# Design review: a minibinder for a Gammaproteobacteria coiled coil protein

The target is a coiled coil domain-containing protein from a Gammaproteobacteria bacterium.

Target sequence: MSNREKHEDTLQAQLDGWNTELENLKEKAKLAEINLQLEYYTLIDELKLELEQANRKLEVLKGSSDEKWEALKTDIKITWDSVEDLIKSITLP

Starting binder sequence: HLSRKERLVRFILRYLRRGRPRVAIRALAYIEEEDPEEAEEILEEILERLSRRERRRIRRMVERYREMAPGPQTPEEERATERLIEILEQ

Predicted complex (target, then binder):
């Protein structure tokens, strides 16, 4: 497996794990106090949008030439860092 | 035990400070739909808690978001965006 393929597999695994976190957040929202549902659903919407964008960027990355791949990698890192930051920011019970 | 107002002020400030205007704006829009007076009270409290430097930084961030937002906002979100920019100009 090439280094590029290994990197793409790592990115895919992170994305899959984050989709699981989104589902966990949705379940927490169902059990949350009604007062907290605004915060939960606002963050669920945001995470859903960022994961949809991340998925689209990964698909573009997988289909890119080797030269374009290097340029896209920086954009991918920004998106992956943003998703990680969002998940870390969630302090809801 | 936090009051509803205090909890919502902290939530919105957290995401404005982290550079996530869409989260803050959606929250404000939801609050305005249910209780416009509460939304105004929250905005006033947010203004009081931001330094002058933070107000400028966050205003510029929200202005960039308005220009470059990827996809349509609801009318409620557009109003919340404009209101937020307006109070941060003070």
């Amino acid at each position: 497996m090439s280094n590029r393929e290994k990197h793409e597999d790592t990115l895919q695994a992170q994305l899959d794990g984050w989709n699981t976190e989104l589902e966990n957040l949705k379940e927490k929202a169902k059990l949350a106090e009604i007062n907290l549902q605004l915060e939960y659903y606002t963050l669920i919407d945001e995470l859903k949008l960022e994961l949809e964008q991340a998925n689209r960027k990964l698909e573009v990355l997988k289909g890119s030439s080797d030269e374009k791949w290097e340029a896209l990698k920086t954009d991918i890192k920004i998106t992956w860092d943003s998703v990680e930051d969002l998940i870390k920011s969630i302090t809801l019970p | 035990h936090l009051s509803r107002k205090e909890r919502l002020v902290r939530f919105i400030l957290r995401y404005l400070r982290r550079g996530r205007p869409r989260v803050a704006i959606r929250a404000l829009a939801y609050i305005e739909e249910e209780d416009p007076e509460e939304a105004e009270e929250i905005l006033e409290e947010i203004l009081e808690r931001l330094s002058r430097r933070e107000r400028r930084r966050i205003r510029r961030m929200v202005e960039r978001y308005r220009e470059m937002a990827p996809g349509p906002q609801t009318p409620e979100e557009e109003r919340a965006t404009e209101r937020l920019i307006e109070i941060l100009e003070q």

All structures and outcomes here come from a structure prediction model rather than measurement, and real binding may differ.

## Round 1: Arg7 to His

The binder's Arg7, in helix 1, lies against target Asn35, Leu36 and Glu39, with a hydrogen bond to the Asn35 backbone and a salt bridge to Glu39. With His there, predicted affinity is essentially unchanged, and Arg stays. His only grazes Leu36 and Glu39, which suggests that the arginine's bonds contribute little overall.

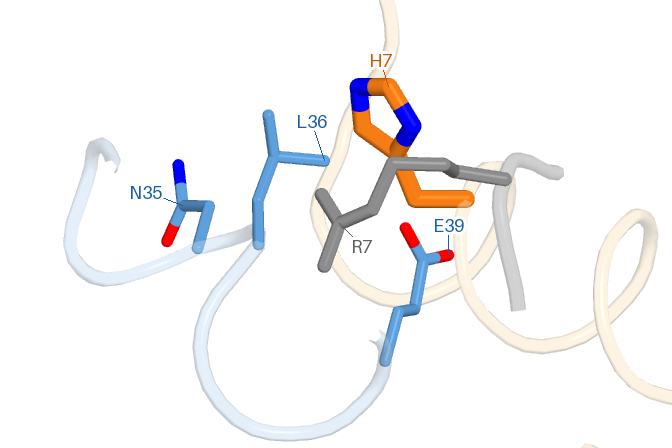
Arg7 to His beside Asn35, Leu36 and Glu39, with the old side chain gray, the new one orange and target residues blue. The close-ups each come from a single predicted structure, whose polar contacts are dashed; a bond that most other predictions lack is treated as absent in the text.

## Round 2: Arg26 to Ile

In the binder's helix 2, Arg26 forms a salt bridge with target Asp45. Changing it to Ile is expected to reduce affinity sharply. The model cannot place this binder reliably, perhaps because a short, uncharged side chain leaves Asp45 without a partner.

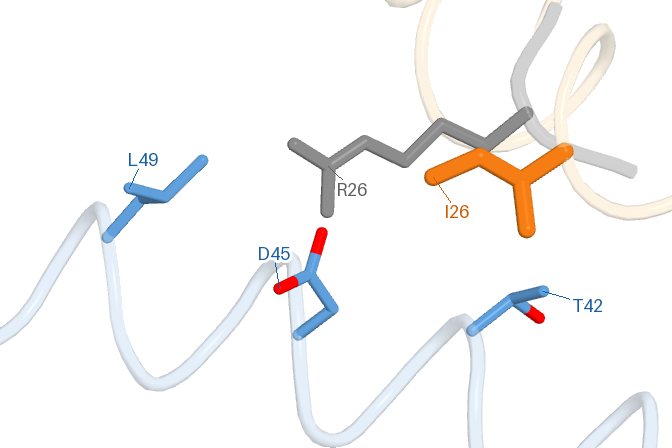
Arg26 to Ile near target Thr42, Asp45 and Leu49.

## Round 3: Val23 to Ser

Binder Val23, also in helix 2, rests against target Leu43 and Glu46. The Ser variant comes out far behind in the prediction. Its docking is uncertain; a small hydroxyl side chain probably cannot supply the nonpolar surface that valine offers here.

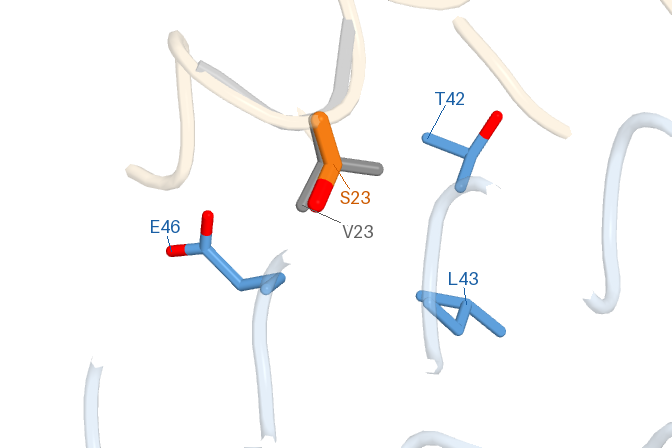
Val23 to Ser, overlaid on the earlier pose, with target Thr42, Leu43 and Glu46.

## Round 4: Arg18 to Asn

From helix 1, binder Arg18 pairs with target Asp85 and leans on Ser89. Asn is expected to reduce affinity greatly. It holds no consistent contact, and the binder also loses Arg14's hydrogen bond to Ser89 and Arg20's salt bridge to Glu46. Arginine's reach and charge may therefore steady its neighbours too.

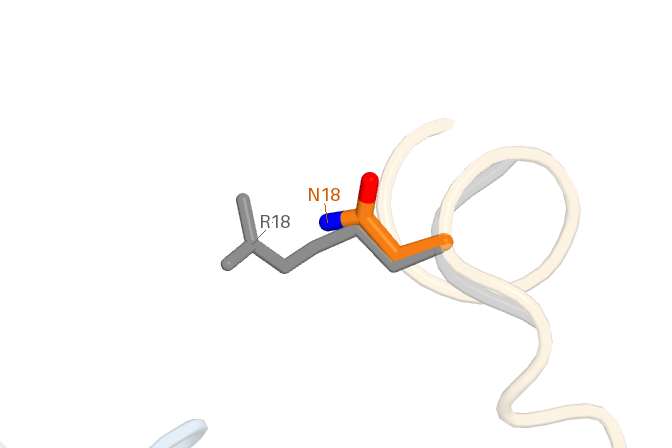
Arg18 to Asn, with the old binder overlaid on the new pose and no target residue near enough to draw.

## Round 5: Tyr30 to Ile

The binder's Tyr30, in helix 2, sits against target Leu38. Ile puts the design well behind in the prediction. No dependable binding mode emerges, so hydrophobicity alone seems insufficient, and Ile may simply be too short.

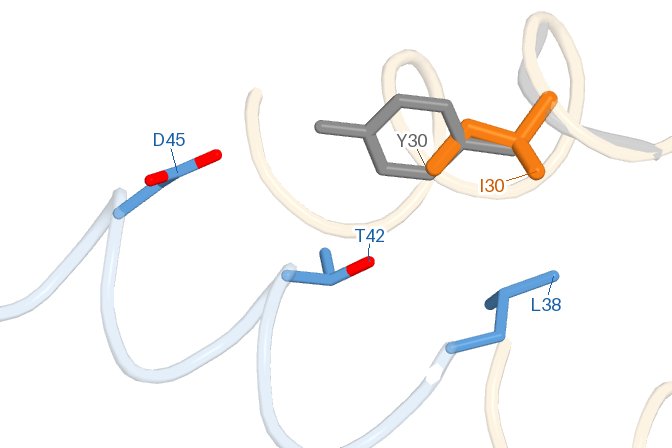
Tyr30 to Ile, overlaid on the earlier pose, with target Leu38, Thr42 and Asp45.

## Round 6: Arg20 to Trp

Arg20, in the loop between the binder's first two helices, forms salt bridges with target Glu46, Glu50 and Asp85. It also hydrogen bonds to Ser82, including its backbone, and touches Leu86. A large drop in affinity is predicted for Trp. The complex becomes poorly defined, plausibly because a bulky neutral ring cannot satisfy this acidic cluster.

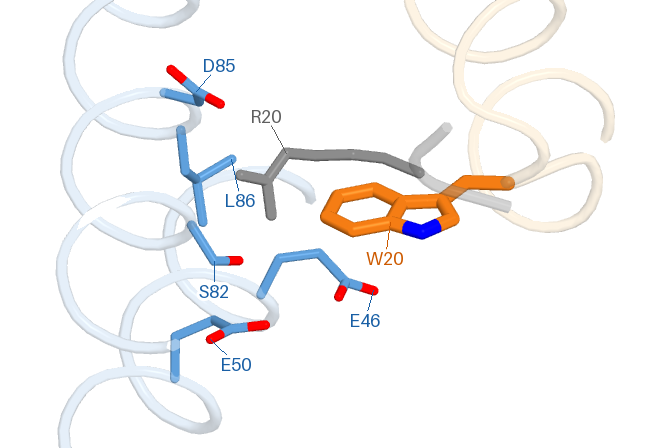
Arg20 to Trp among target Glu46, Glu50, Ser82, Asp85 and Leu86.

## Round 7: Arg7 to Tyr

Binder Arg7, still in contact with target Asn35, Leu36 and Glu39, now becomes Tyr. This change comes out far behind in the prediction. Tyr lies against Leu36 and Glu39 and hydrogen bonds to the latter, so the contacts do not explain the loss. Since the smaller His is tolerated, ring size may matter.

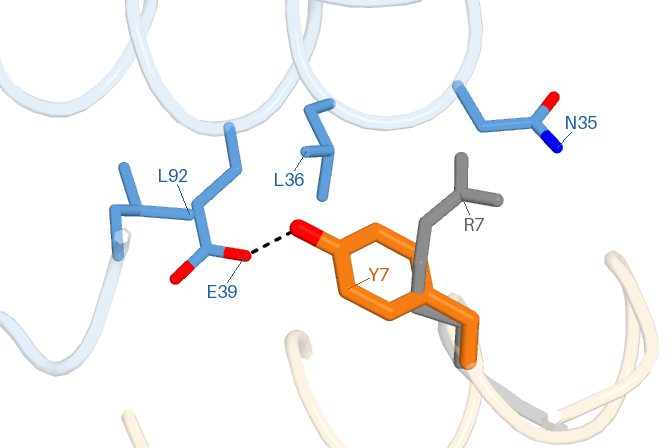
Arg7 to Tyr near target Asn35, Leu36, Glu39 and Leu92.

## Round 8: Arg14 to Leu

In helix 1, the binder's Arg14 donates a hydrogen bond to the backbone of target Ser89. Leu is expected to reduce affinity substantially. It merely brushes Ser89, and binder Arg22 loses contact with target Leu49. The likely cost is the hydrogen bond, which a hydrocarbon side chain cannot make.

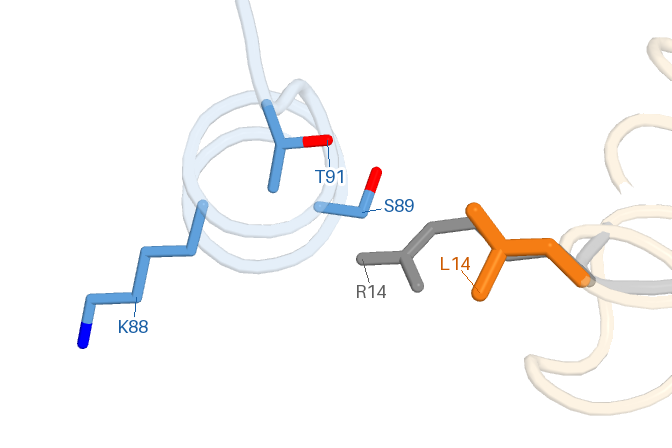
Arg14 to Leu beside target Lys88, Ser89 and Thr91.

## Round 9: Arg7 to Asn

Asn takes the place of binder Arg7, with its salt bridge to target Glu39 and contacts with Asn35 and Leu36. The change is expected to enhance affinity and enters the working design. Asn hardly reaches Glu39, so new contacts do not account for the gain. A compact side chain may let the rest of the interface settle better.

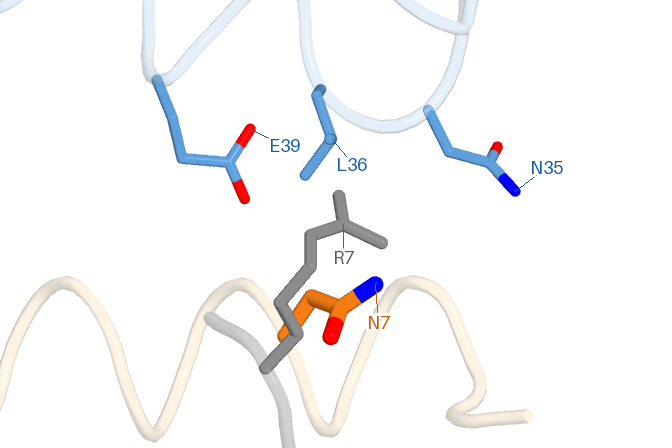
Arg7 to Asn beside target Asn35, Leu36 and Glu39.

## Round 10: Ala27 to Arg

Binder Ala27, in helix 2, makes only glancing contact with target Leu38 and Thr42. With Arg, the design falls far behind in the prediction. The model finds no trustworthy placement, suggesting too little room between the helices for a long side chain.

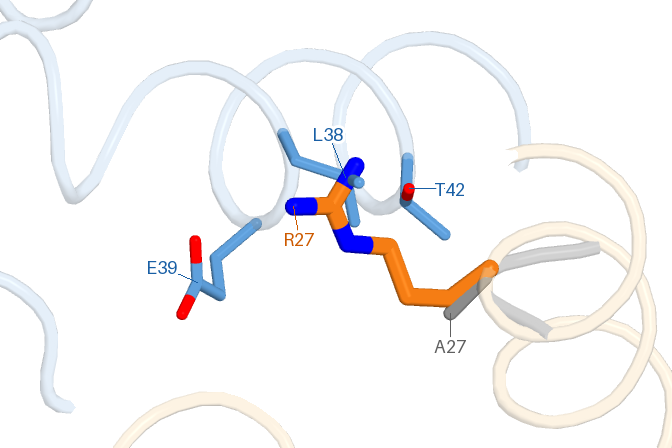
Ala27 to Arg, overlaid on the earlier pose, with target Leu38, Glu39 and Thr42.

## Round 11: Tyr30 to Arg

In the working design, binder Tyr30 touches target Leu38 and also hydrogen bonds to Asp45. Arg comes out ahead in the prediction and is carried forward alongside Asn7. It keeps the Leu38 contact, adds packing and a hydrogen bond with Thr42, and forms a salt bridge with Asp45. Elsewhere, binder Leu8 gains contact with target Glu39, while binder Val23 loses Leu43. A long stem with a charged tip probably serves both the nonpolar and polar parts of this patch, which Ile cannot.

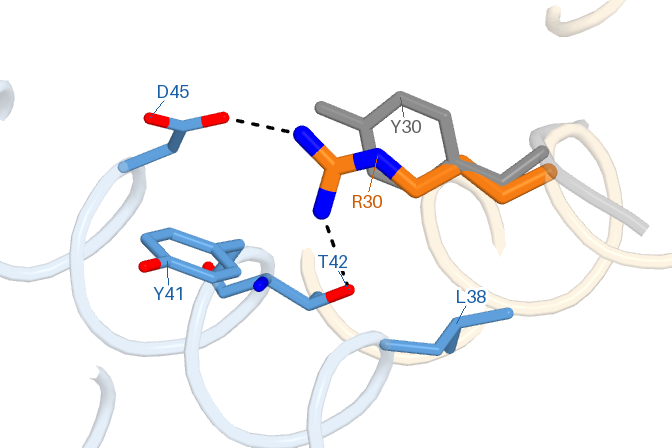
Tyr30 to Arg with target Leu38, Tyr41, Thr42 and Asp45.

## Round 12: Arg20 to Met

Binder Arg20 now pairs with target Glu50 and Asp85 while still engaging Ser82 and Leu86. Met is expected to reduce affinity, so Arg remains. Met lies against Asp85 and Ser89, and binder Leu8, Arg14 and Arg22 pick up target Leu38, Thr91 and Glu50, respectively. These additions apparently fail to replace the arginine's polar network.

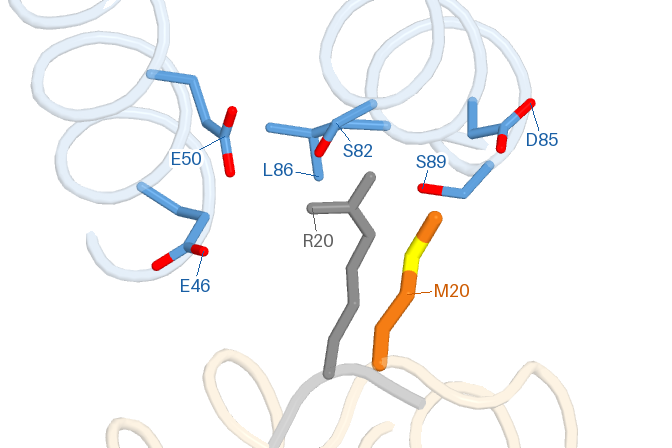
Arg20 to Met near target Glu46, Glu50, Ser82, Asp85, Leu86 and Ser89.

## Round 13: Arg22 to Val

In helix 2, binder Arg22 stretches along target Glu46 and Leu49 and forms a salt bridge with Glu46. Predicted affinity falls steeply with Val. The binder's position becomes uncertain, probably because Val has neither the length nor the charge for these contacts.

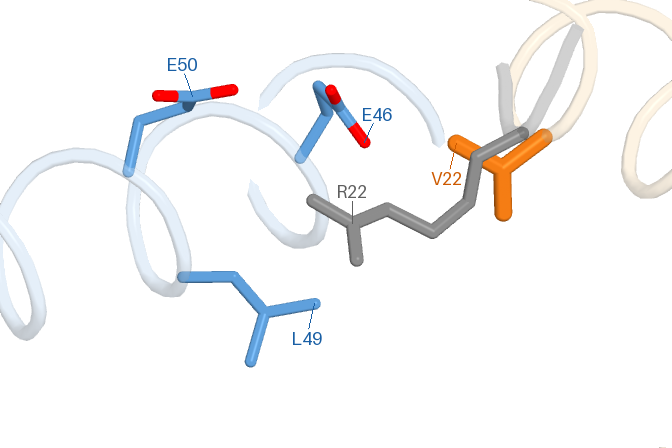
Arg22 to Val beside target Glu46, Leu49 and Glu50.

## Round 14: Asn7 to Trp

The binder's Asn7 just skims target Leu36 and Glu39. Trp comes out far behind in the prediction. No reliable complex is modelled, which, together with the Tyr result, suggests that large aromatic rings fit poorly here.

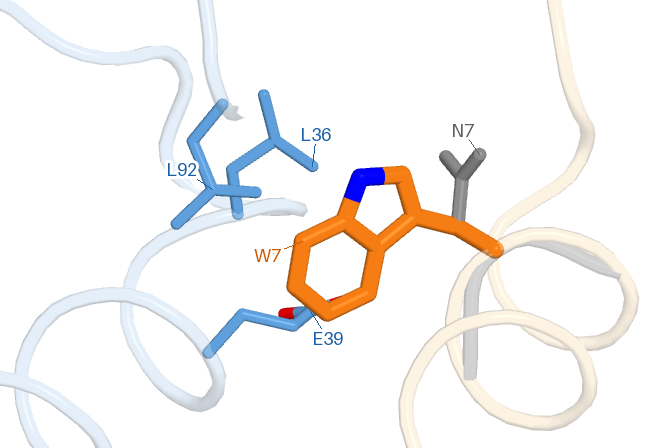
Asn7 to Trp, overlaid on the earlier pose, with target Leu36, Glu39 and Leu92.

## Round 15: Tyr15 to Asn

Binder Tyr15, in helix 1, contacts target Leu43 and Ser89 and hydrogen bonds to both the side chain and backbone of Ser89. The change to Asn is expected to reduce affinity severely. The model no longer settles on a docking; Asn can hydrogen bond, but likely lacks the ring's reach and packing surface.

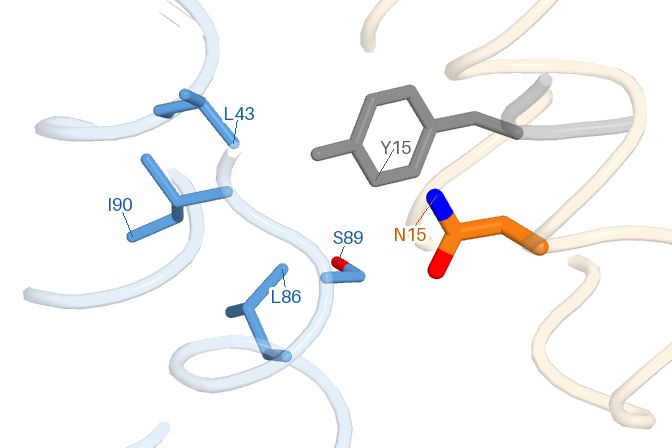
Tyr15 to Asn near target Leu43, Leu86, Ser89 and Ile90.

## Round 16: Ile31 to Val

Ile31, in the binder's helix 2, lightly touches target Leu38. Val comes out about level in the prediction, and the working design keeps Ile. Val makes the same faint contact, and binder Leu8 now meets Leu38 too. The extra carbon of Ile seems to matter little.

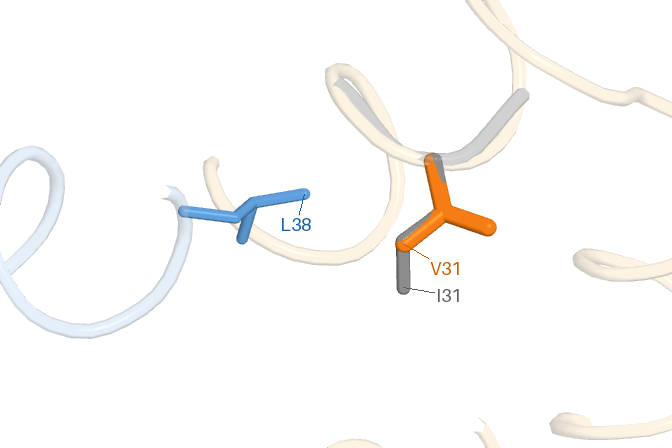
Ile31 to Val beside target Leu38.

## Round 17: Phe11 to Leu

The ring of binder Phe11, in helix 1, lies across target Glu39, Thr42 and Leu43. For Leu, the model expects much weaker binding. It yields no convincing arrangement, possibly because Leu covers less of this surface than a flat ring does.

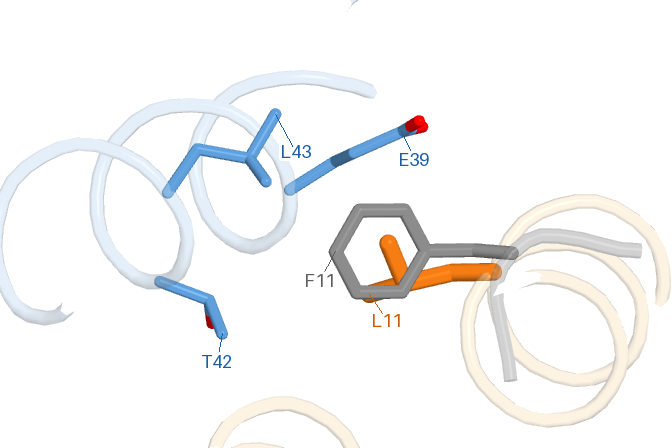
Phe11 to Leu with target Glu39, Thr42 and Leu43.

## Round 18: Phe11 to Ile

Binder Phe11, spanning the same three target residues, next becomes Ile. This variant trails far behind in the prediction. Its placement is also unreliable, and the two results suggest that the site needs the ring's size and shape as well as its hydrophobicity.

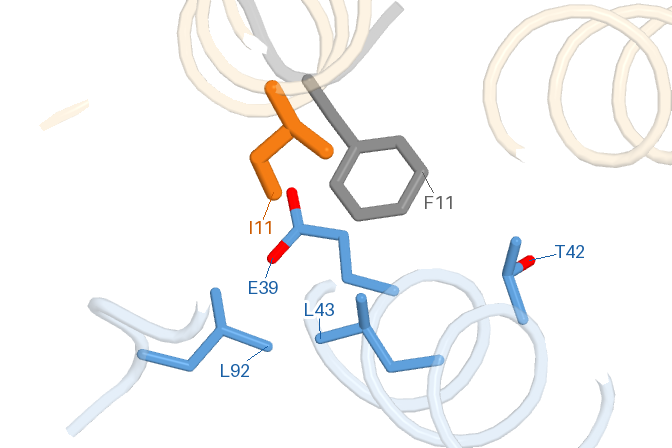
Phe11 to Ile near target Glu39, Thr42, Leu43 and Leu92.

## Round 19: Arg20 to Lys

Lys replaces binder Arg20, which links target Glu50, Ser82, Asp85 and Leu86. The change is expected to reduce affinity by a wide margin. Lys keeps the Asp85 salt bridge, the Ser82 backbone bond and the Leu86 contact, but loses Glu50 and the other Ser82 bond. Arginine's forked tip probably serves more partners than a single amine can, though the contacts do not explain why Lys fares worse than Met.

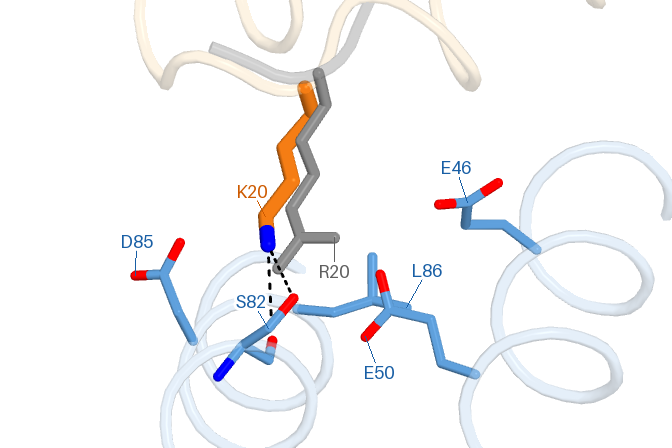
Arg20 to Lys among target Glu46, Glu50, Ser82, Asp85 and Leu86.

## The resulting design

The best design carries two changes, Arg7 to Asn and Tyr30 to Arg. It comes out far ahead of the start in the prediction, with a confidently modelled interface.

Final binder sequence: HLSRKENLVRFILRYLRRGRPRVAIRALARIEEEDPEEAEEILEEILERLSRRERRRIRRMVERYREMAPGPQTPEEERATERLIEILEQ

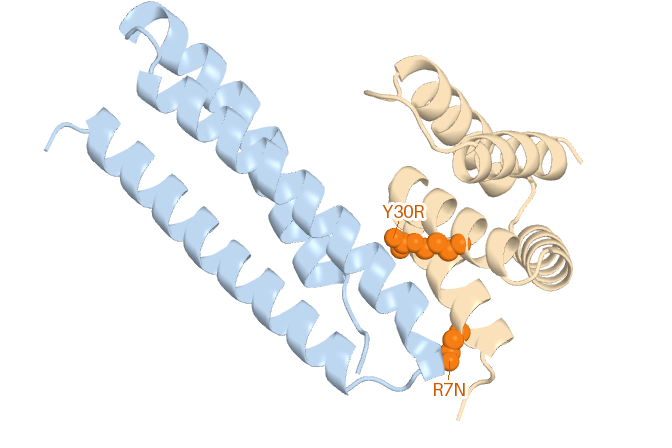
The whole final complex, with the target pale blue, the binder pale orange and the changed side chains as orange spheres.

## What the predictions favor

The predictions favor arginines facing the target's acidic residues: binder Arg18 at Asp85, Arg20 between Glu50 and Asp85, Arg22 at Glu46, and Arg30 at Asp45, with its stem along Leu38 and Thr42. At position 20, even Lys is a poor substitute. Binder Arg14 supplies a hydrogen bond to the target's Ser89 backbone. Arg26 also appears worth keeping, although its Asp45 salt bridge is absent from the final model.

For packing, they favor aromatic rings at binder Phe11 and Tyr15, both against target Leu43, with Tyr15 also bonding to Ser89. Binder position 23 prefers nonpolar Val to Ser, position 7 does best with compact Asn, and position 31 accepts Ile or Val.

The predictions argue against large aromatics at binder position 7, a long side chain at 27, aliphatic replacements for Phe11, and trading these arginines for neutral residues.